Engineer: A phenylalanine sits among acidic side chains on a helix of our target, a nucleotidyltransferase domain-containing protein from Cytophagales. The binder is a nanobody, numbered sequentially along its chain.

Target: MLTALIGNNLEAIKQIALRHHVRKLYVFGSACTNRFEPDSDIDLLLSFDQNRVNLEDYADNYFDLAEELEKLLGRPVELVEEATLQNPYFIRSVNQTKIPILE

Starting binder: QVQLVETGGGLVQAGGSLRLSCAASGNIGDLSRVGWYRQAPGKQRELVAAIRRDGRTNYADSVQGRFTISRDNAKNAVYLQMNSLTPEDTAVYFCNAVVLFLGGGGGQAAYWGQGTQVTVSS

Folding the sequences together gives this model.
Amino acid sequence: MLTALIGNNLEAIKQIALRHHVRKLYVFGSACTNRFEPDSDIDLLLSFDQNRVNLEDYADNYFDLAEELEKLLGRPVELVEEATLQNPYFIRSVNQTKIPILE
Amino acid sequence: QVQLVETGGGLVQAGGSLRLSCAASGNIGDLSRVGWYRQAPGKQRELVAAIRRDGRTNYADSVQGRFTISRDNAKNAVYLQMNSLTPEDTAVYFCNAVVLFLGGGGGQAAYWGQGTQVTVSS
């Protein structure tokens, strides 16, 4: 279940993500549940197209993406790269609750 | 692990100034972004200003021209100079750092301070 905030901005979120070379994008956490509150952050799980983001530009690409999404959504956005997850309990929880935005 | 401590909050008259400081313990690295967010009662937490390691800044429209963010990498600290304060600036101000780790498989971590109260009286 997506909140109205995400649903109303879904196409804009997709276009911002594509411009920053995101290959896969999911929402998870409170924003995909009925527990979303006015002070809730937005949690996004992503992977980049590694052929399009070199090491020299990675940090700028990451922070530019985060800043554009925060401006669009009017609240903090936490970006978690899927490949960096290591805690198996967190991985299982995210996989059970995530909702795809791209792919 | 990084800990962030905010100082400099308090009560100030409208039109006055305050300077907030965020001191970081631990390694915030060359790939960090440090920012100030604020939350007023009943509102979502919003970005105020952020600064990257290279000095690039980002300001909320509502504070542009009145607030200035700066960082001192040698002291591991970030500052927010707040001028021309109005009652609408009343909020708890939180320091946030996002650190990117590119070696050894990559990664990112976000850290938040406990917040400091700023109250602007009319």

What surrounds that phenylalanine?

Analyst: The target's Phe63 lies between Tyr58, Ala59 and Tyr62 and the acidic Asp60, Asp64, Glu67 and Glu70. The site also includes a strand, Glu78 to Glu81. All structures and binding effects here are computed estimates that only experiments could confirm.

Engineer: The starting binder is our incumbent, the design to beat. Does lysine in place of its CDR1 Arg33 bring stronger binding?

Analyst: No, predicted binding weakens sharply. Arg33 rests against the target's Phe63 and Glu67 and forms salt bridges with Glu67 and Glu70. With lysine, the complex has no reliable pose. Charge alone seems insufficient, perhaps because arginine's broad guanidinium group reaches farther and can bridge carboxylates.

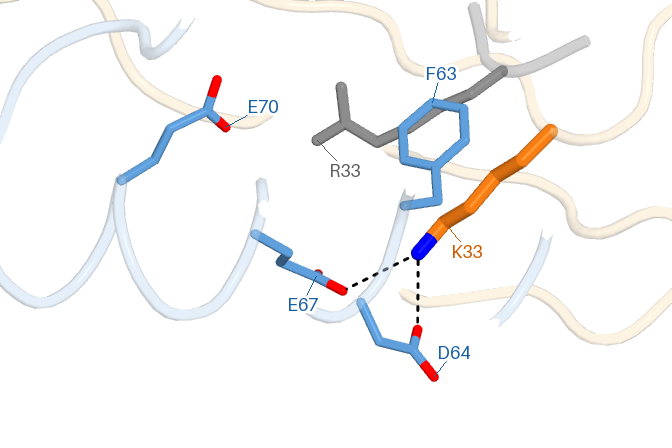
Lysine in place of Arg33 near Phe63, Asp64, Glu67 and Glu70, with the old side chain gray, the new orange and target residues blue. The close-ups each come from a single predicted structure, whose polar contacts are dashed; the text counts only contacts that most of the models share.

Engineer: Could histidine in place of Leu100, in CDR3, give a tighter hold?

Analyst: No, the modelled hold is far looser. Leu100 nestles against the target's Tyr58, Ala59, Tyr62 and Phe63, while the histidine variant cannot be placed with confidence. A flat, polar ring probably fits this hydrophobic patch poorly.

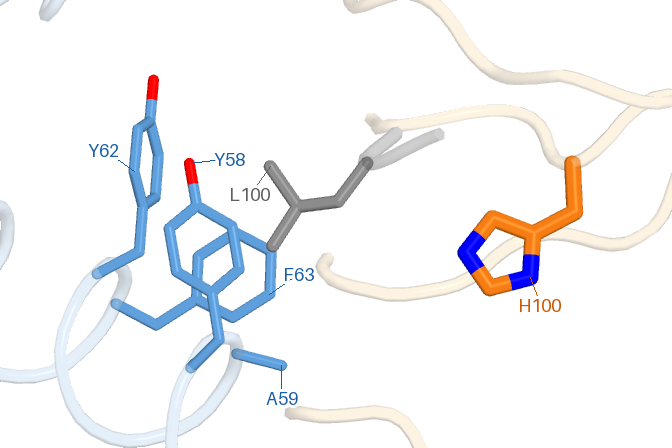
Histidine in place of Leu100, overlaid on the earlier pose, with target Tyr58, Ala59, Tyr62 and Phe63.

Engineer: Is binding enhanced by serine in place of Leu100?

Analyst: No, it is predicted to be greatly diminished, again without a dependable pose. Small, polar serine would presumably leave bare the aromatic surface that leucine covers.

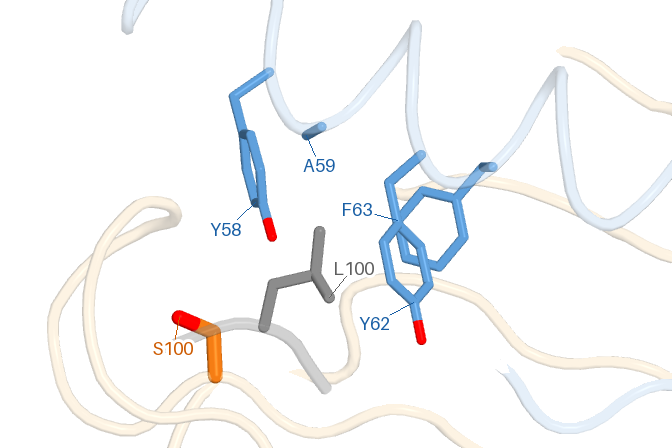
Serine in place of Leu100, overlaid on the earlier pose, with target Tyr58, Ala59, Tyr62 and Phe63.

Engineer: Would phenylalanine in place of CDR3's Gly105 be worth keeping?

Analyst: Yes, predicted binding improves, and this variant becomes the incumbent. Both glycine and phenylalanine only graze the target's Thr84. Meanwhile, the binder's Arg45 loses its salt bridge to target Asp41, and its Gln108 leaves target Tyr62. These contacts don't explain the gain.

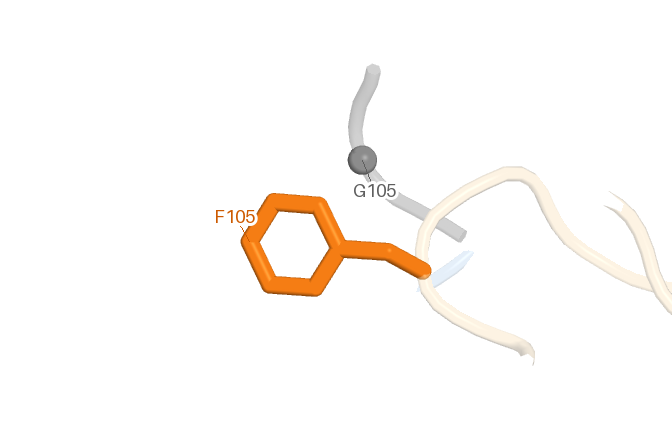
Phenylalanine in place of Gly105, with no target residue close enough to draw.

Engineer: Does that design lose affinity with phenylalanine in place of Ala110, also in CDR3?

Analyst: No, it gains a great deal of predicted affinity. Alanine hardly reaches the target's Glu78, whereas phenylalanine lies along Glu78, Leu79 and Val80. The binder's Gln108 gains packing on target Val80 and a hydrogen bond to the Glu81 backbone, and its Trp112 hydrogen-bonds to Glu78. The ring likely fills a gap and seats its neighbors against the strand. The new incumbent carries both Phe105 and Phe110.

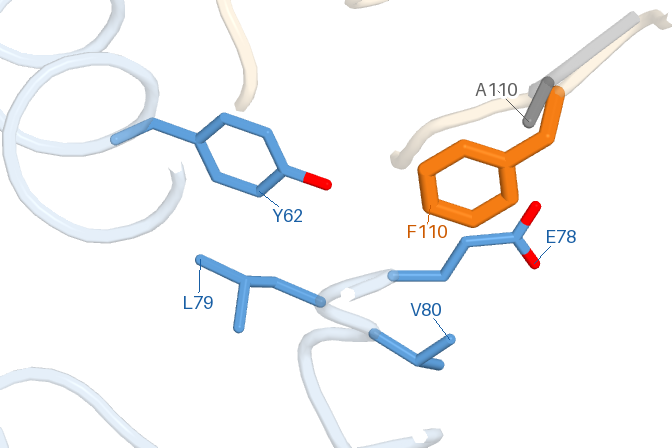
Phenylalanine in place of Ala110, with target Tyr62, Glu78, Leu79 and Val80.

Engineer: Does aspartate in place of Ser32, in CDR1, strengthen binding?

Analyst: No, computed binding roughly matches the incumbent's, so serine stays. Either residue leans on the target's Phe63, suggesting that this contact tolerates a small acidic side chain.

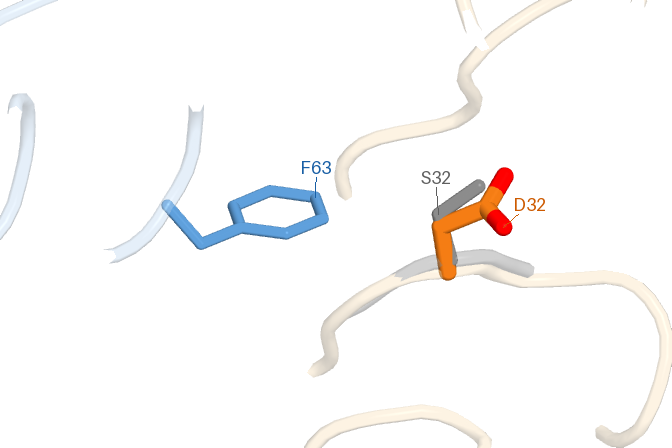
Aspartate in place of Ser32, beside target Phe63.

Engineer: Could valine in place of CDR3's Gly103 tighten the hold?

Analyst: No, the predicted hold is looser. Glycine skims the target's Leu55, Ala59 and Tyr58, but valine makes no lasting contact, and the binder's Phe105, which packs on Tyr58 in the incumbent, comes off it. Branched valine may restrict a bend that glycine allows.

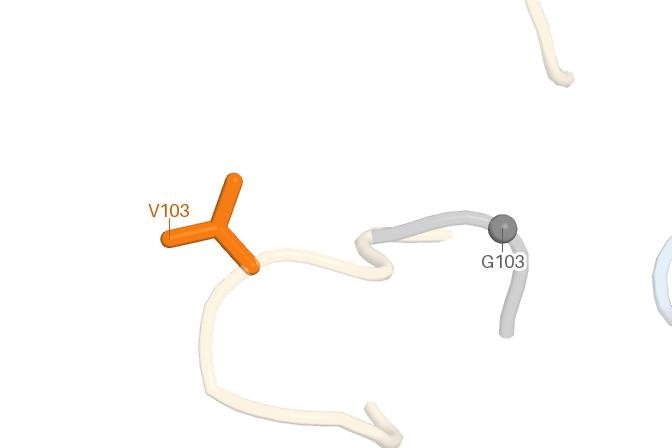
Valine in place of Gly103, with the old binder overlaid on the new pose and no target residue near enough to draw.

Engineer: Does the trial of valine in place of Arg52, in CDR2, enhance binding?

Analyst: No, modelled binding is heavily diminished. Arg52 forms salt bridges with the target's Asp60, Asp64 and Glu67 while lying against Phe63. The valine variant has no trustworthy pose, plausibly because a short, neutral side chain cannot pair with those acids.

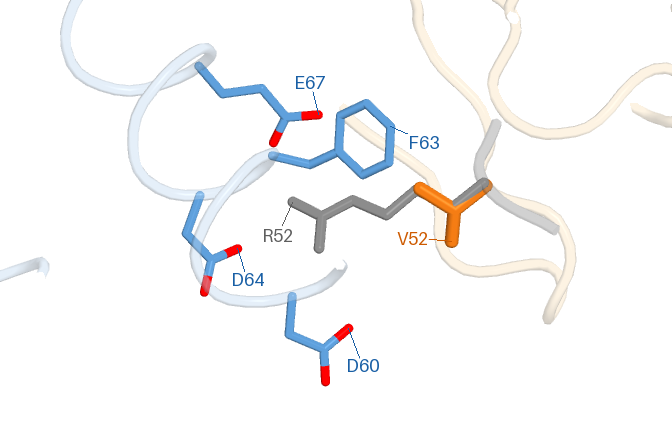
Valine in place of Arg52, overlaid on the earlier pose, with target Asp60, Phe63, Asp64 and Glu67.

Engineer: Would phenylalanine in place of Leu100 be worth adopting?

Analyst: No, predicted binding declines steeply, although the ring still meets the target's Tyr58, Ala59, Tyr62 and Phe63. The binder's Arg33 loses its packing on Glu67 and its salt bridge to Glu70. Its framework Gln44 trades packing on target Arg75 for hydrogen bonds to that residue and the Pro38 backbone. The larger ring may shift the whole binder, so hydrophobicity alone seems insufficient.

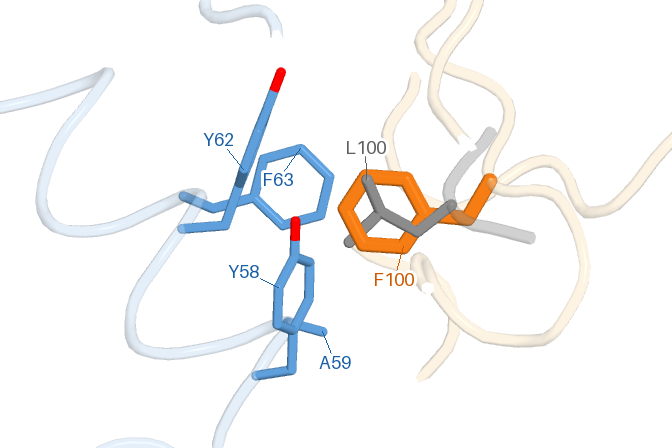
Phenylalanine in place of Leu100, with target Tyr58, Ala59, Tyr62 and Phe63.

Engineer: Does leucine in place of Arg33 cost affinity?

Analyst: Yes, much of the predicted affinity is lost, and the pose becomes uncertain. Leucine could in principle cover the target's Phe63, but it cannot replace arginine's salt bridges to Glu67 and Glu70.

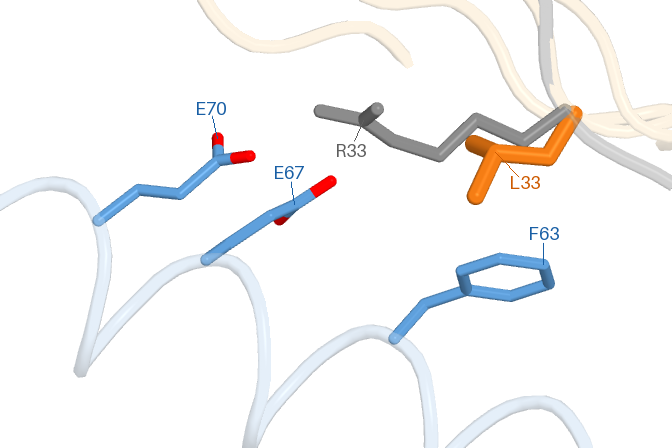
Leucine in place of Arg33, overlaid on the earlier pose, with target Phe63, Glu67 and Glu70.

Engineer: Does phenylalanine in place of CDR3's Leu102 bring stronger binding?

Analyst: No, computed binding is about level, and leucine stays. In the incumbent, Leu102 only brushes the target's Leu55, and so does phenylalanine. Extra bulk apparently finds little to cover.

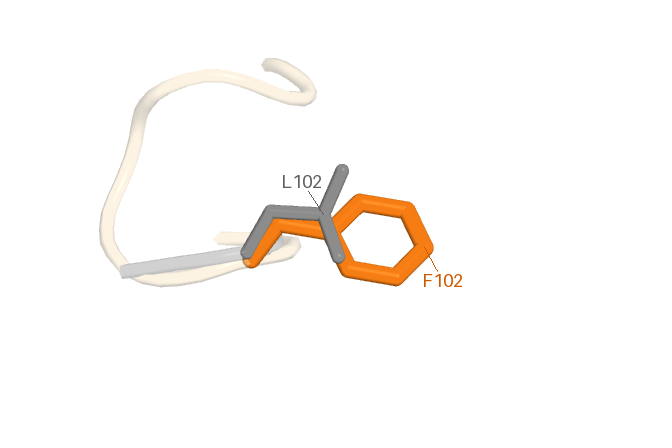
Phenylalanine in place of Leu102, with no target residue close enough to draw.

Engineer: Could alanine in place of Gly104, in the same loop, give a tighter hold?

Analyst: No, the modelled hold loosens. Glycine lightly touches the target's Tyr58, Glu81 and Thr84, while alanine keeps no stable contact. The binder's Leu102 gains packing on Tyr58, but its Phe105 leaves target Leu55 and Tyr58, and its Ser32 leaves Phe63. Even a methyl group seems to reshape the loop.

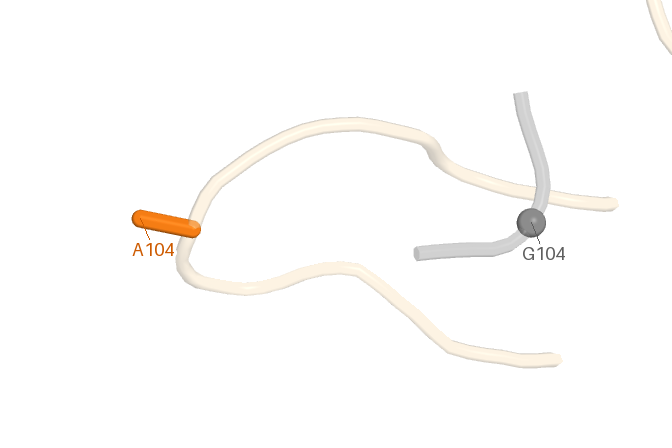
Alanine in place of Gly104, with the old binder overlaid on the new pose and no target residue near enough to draw.

Engineer: Is binding enhanced by leucine in place of Phe105?

Analyst: No, it is essentially unaltered in the prediction, so phenylalanine stays. In the incumbent, that ring packs on the target's Asn54, Leu55 and Tyr58. Leucine keeps only Leu55, while the binder's Gln108 adds a hydrogen bond to target Thr84, which may compensate.

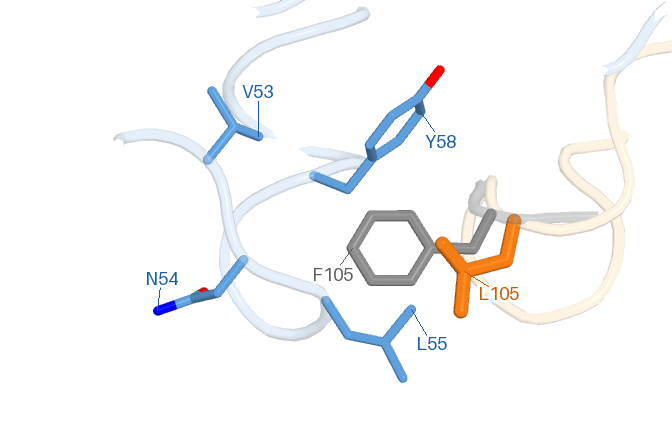
Leucine in place of Phe105, with target Val53, Asn54, Leu55 and Tyr58.

Engineer: Would tyrosine in place of CDR2's Arg56 be worth keeping?

Analyst: Not especially; predicted binding barely changes, and arginine remains. Its salt bridge to the target's Asp64 gives way to a glancing contact with Glu67. That bridge appears dispensable, perhaps because the binder's Arg52 also pairs with Asp64.

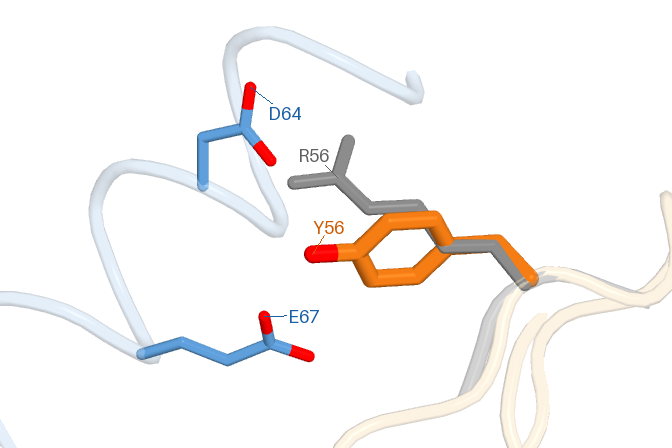
Tyrosine in place of Arg56, with target Asp64 and Glu67.

Engineer: Does tyrosine in place of Phe110 lose affinity?

Analyst: No, predicted affinity is preserved, though with no clear gain the incumbent stands. Tyrosine still packs on the target's Glu78, and exchanges packing on Leu79 and Val80 for hydrogen bonds to Tyr62 and the Leu79 backbone. The trade seems about even.

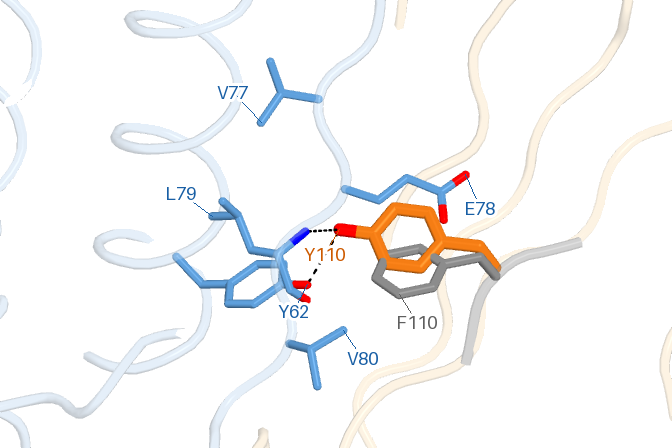
Tyrosine in place of Phe110, with target Tyr62, Val77, Glu78, Leu79 and Val80.

Engineer: Does glutamine in place of Phe110 strengthen binding?

Analyst: No, computed binding is much weaker. Glutamine scarcely touches the target's Glu78, where phenylalanine covers the strand. The binder also loses the hydrogen bonds from Gln108 to the Glu81 backbone and from Trp112 to Glu78, plus Phe105's packing on target Tyr58. Taken with alanine and tyrosine, this suggests that an aromatic ring here supports the surrounding interface.

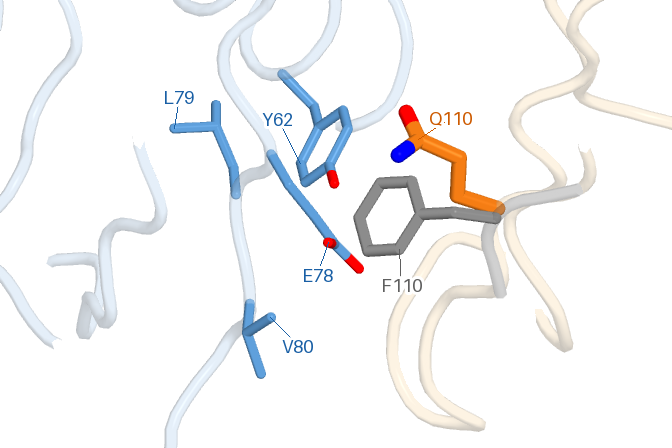
Glutamine in place of Phe110, with target Tyr62, Glu78, Leu79 and Val80.

Engineer: Could tyrosine in place of Leu100 tighten the hold?

Analyst: No, the predicted hold is far looser, and no convincing pose emerges. Like phenylalanine, tyrosine is probably too bulky for leucine's place among the target's Tyr58, Ala59, Tyr62 and Phe63.

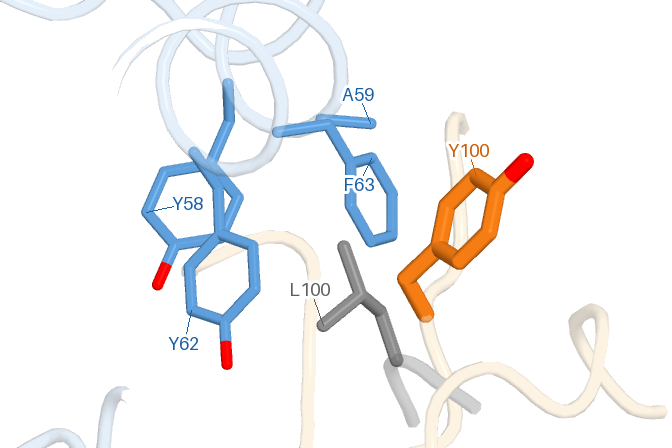
Tyrosine in place of Leu100, overlaid on the earlier pose, with target Tyr58, Ala59, Tyr62 and Phe63.

Engineer: Does tyrosine in place of Gly104 enhance binding?

Analyst: No, modelled binding is diminished. Glycine's light contacts vanish, and tyrosine finds no steady partner. The binder's Leu31 picks up target Ala59, but its Ser32 again leaves Phe63, and its Phe105 leaves Leu55 and Tyr58. Similar losses with small and large side chains suggest that the loop needs glycine's backbone freedom.

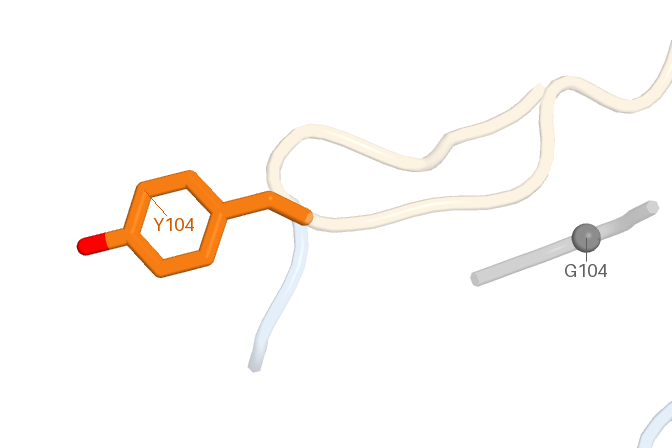
Tyrosine in place of Gly104, with the old binder overlaid on the new pose and no target residue near enough to draw.

Engineer: Would valine in place of Arg33 be worth adopting?

Analyst: No, predicted binding falls a long way, with no reliable pose. Valine lacks both the charge and the length that presumably let arginine span the target's Phe63, Glu67 and Glu70.

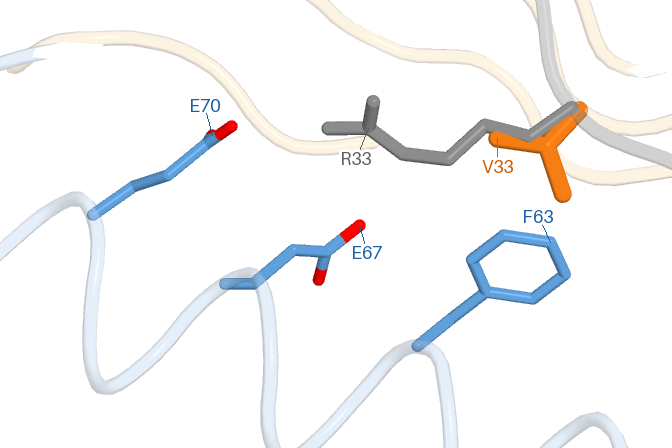
Valine in place of Arg33, overlaid on the earlier pose, with target Phe63, Glu67 and Glu70.

Engineer: Which design comes out best overall?

Analyst: The incumbent with two mutations, phenylalanine in place of both Gly105 and Ala110. It is predicted to bind far better than the starting design, with a confidently modelled interface.

Final binder: QVQLVETGGGLVQAGGSLRLSCAASGNIGDLSRVGWYRQAPGKQRELVAAIRRDGRTNYADSVQGRFTISRDNAKNAVYLQMNSLTPEDTAVYFCNAVVLFLGGFGGQAFYWGQGTQVTVSS

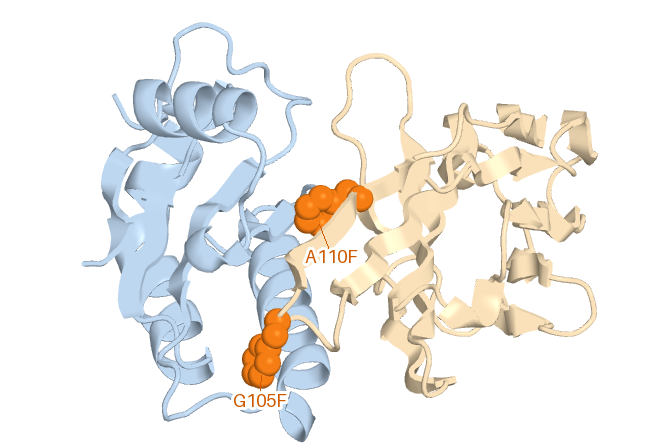
The final complex, with the target pale blue, the binder pale orange and the changed side chains as orange spheres.

Engineer: So what does this target want from a binder?

Analyst: The predictions favor arginines at binder positions 33 and 52, lying against the target's Phe63 and pairing with the acids around it. They favor leucine at 100 for the hydrophobic patch, and phenylalanine or tyrosine at 110 along the strand. At 105, phenylalanine or leucine serves, with glycines at 103 and 104 apparently letting it settle on the target. Positions 32, 56 and 102 each tolerate the one alternative tried.

The predictions argue against replacing Arg33, even with lysine, or stripping the charge from Arg52. They also disfavor polar or aromatic residues at 100, alanine or glutamine at 110, and added side chains at 103 or 104.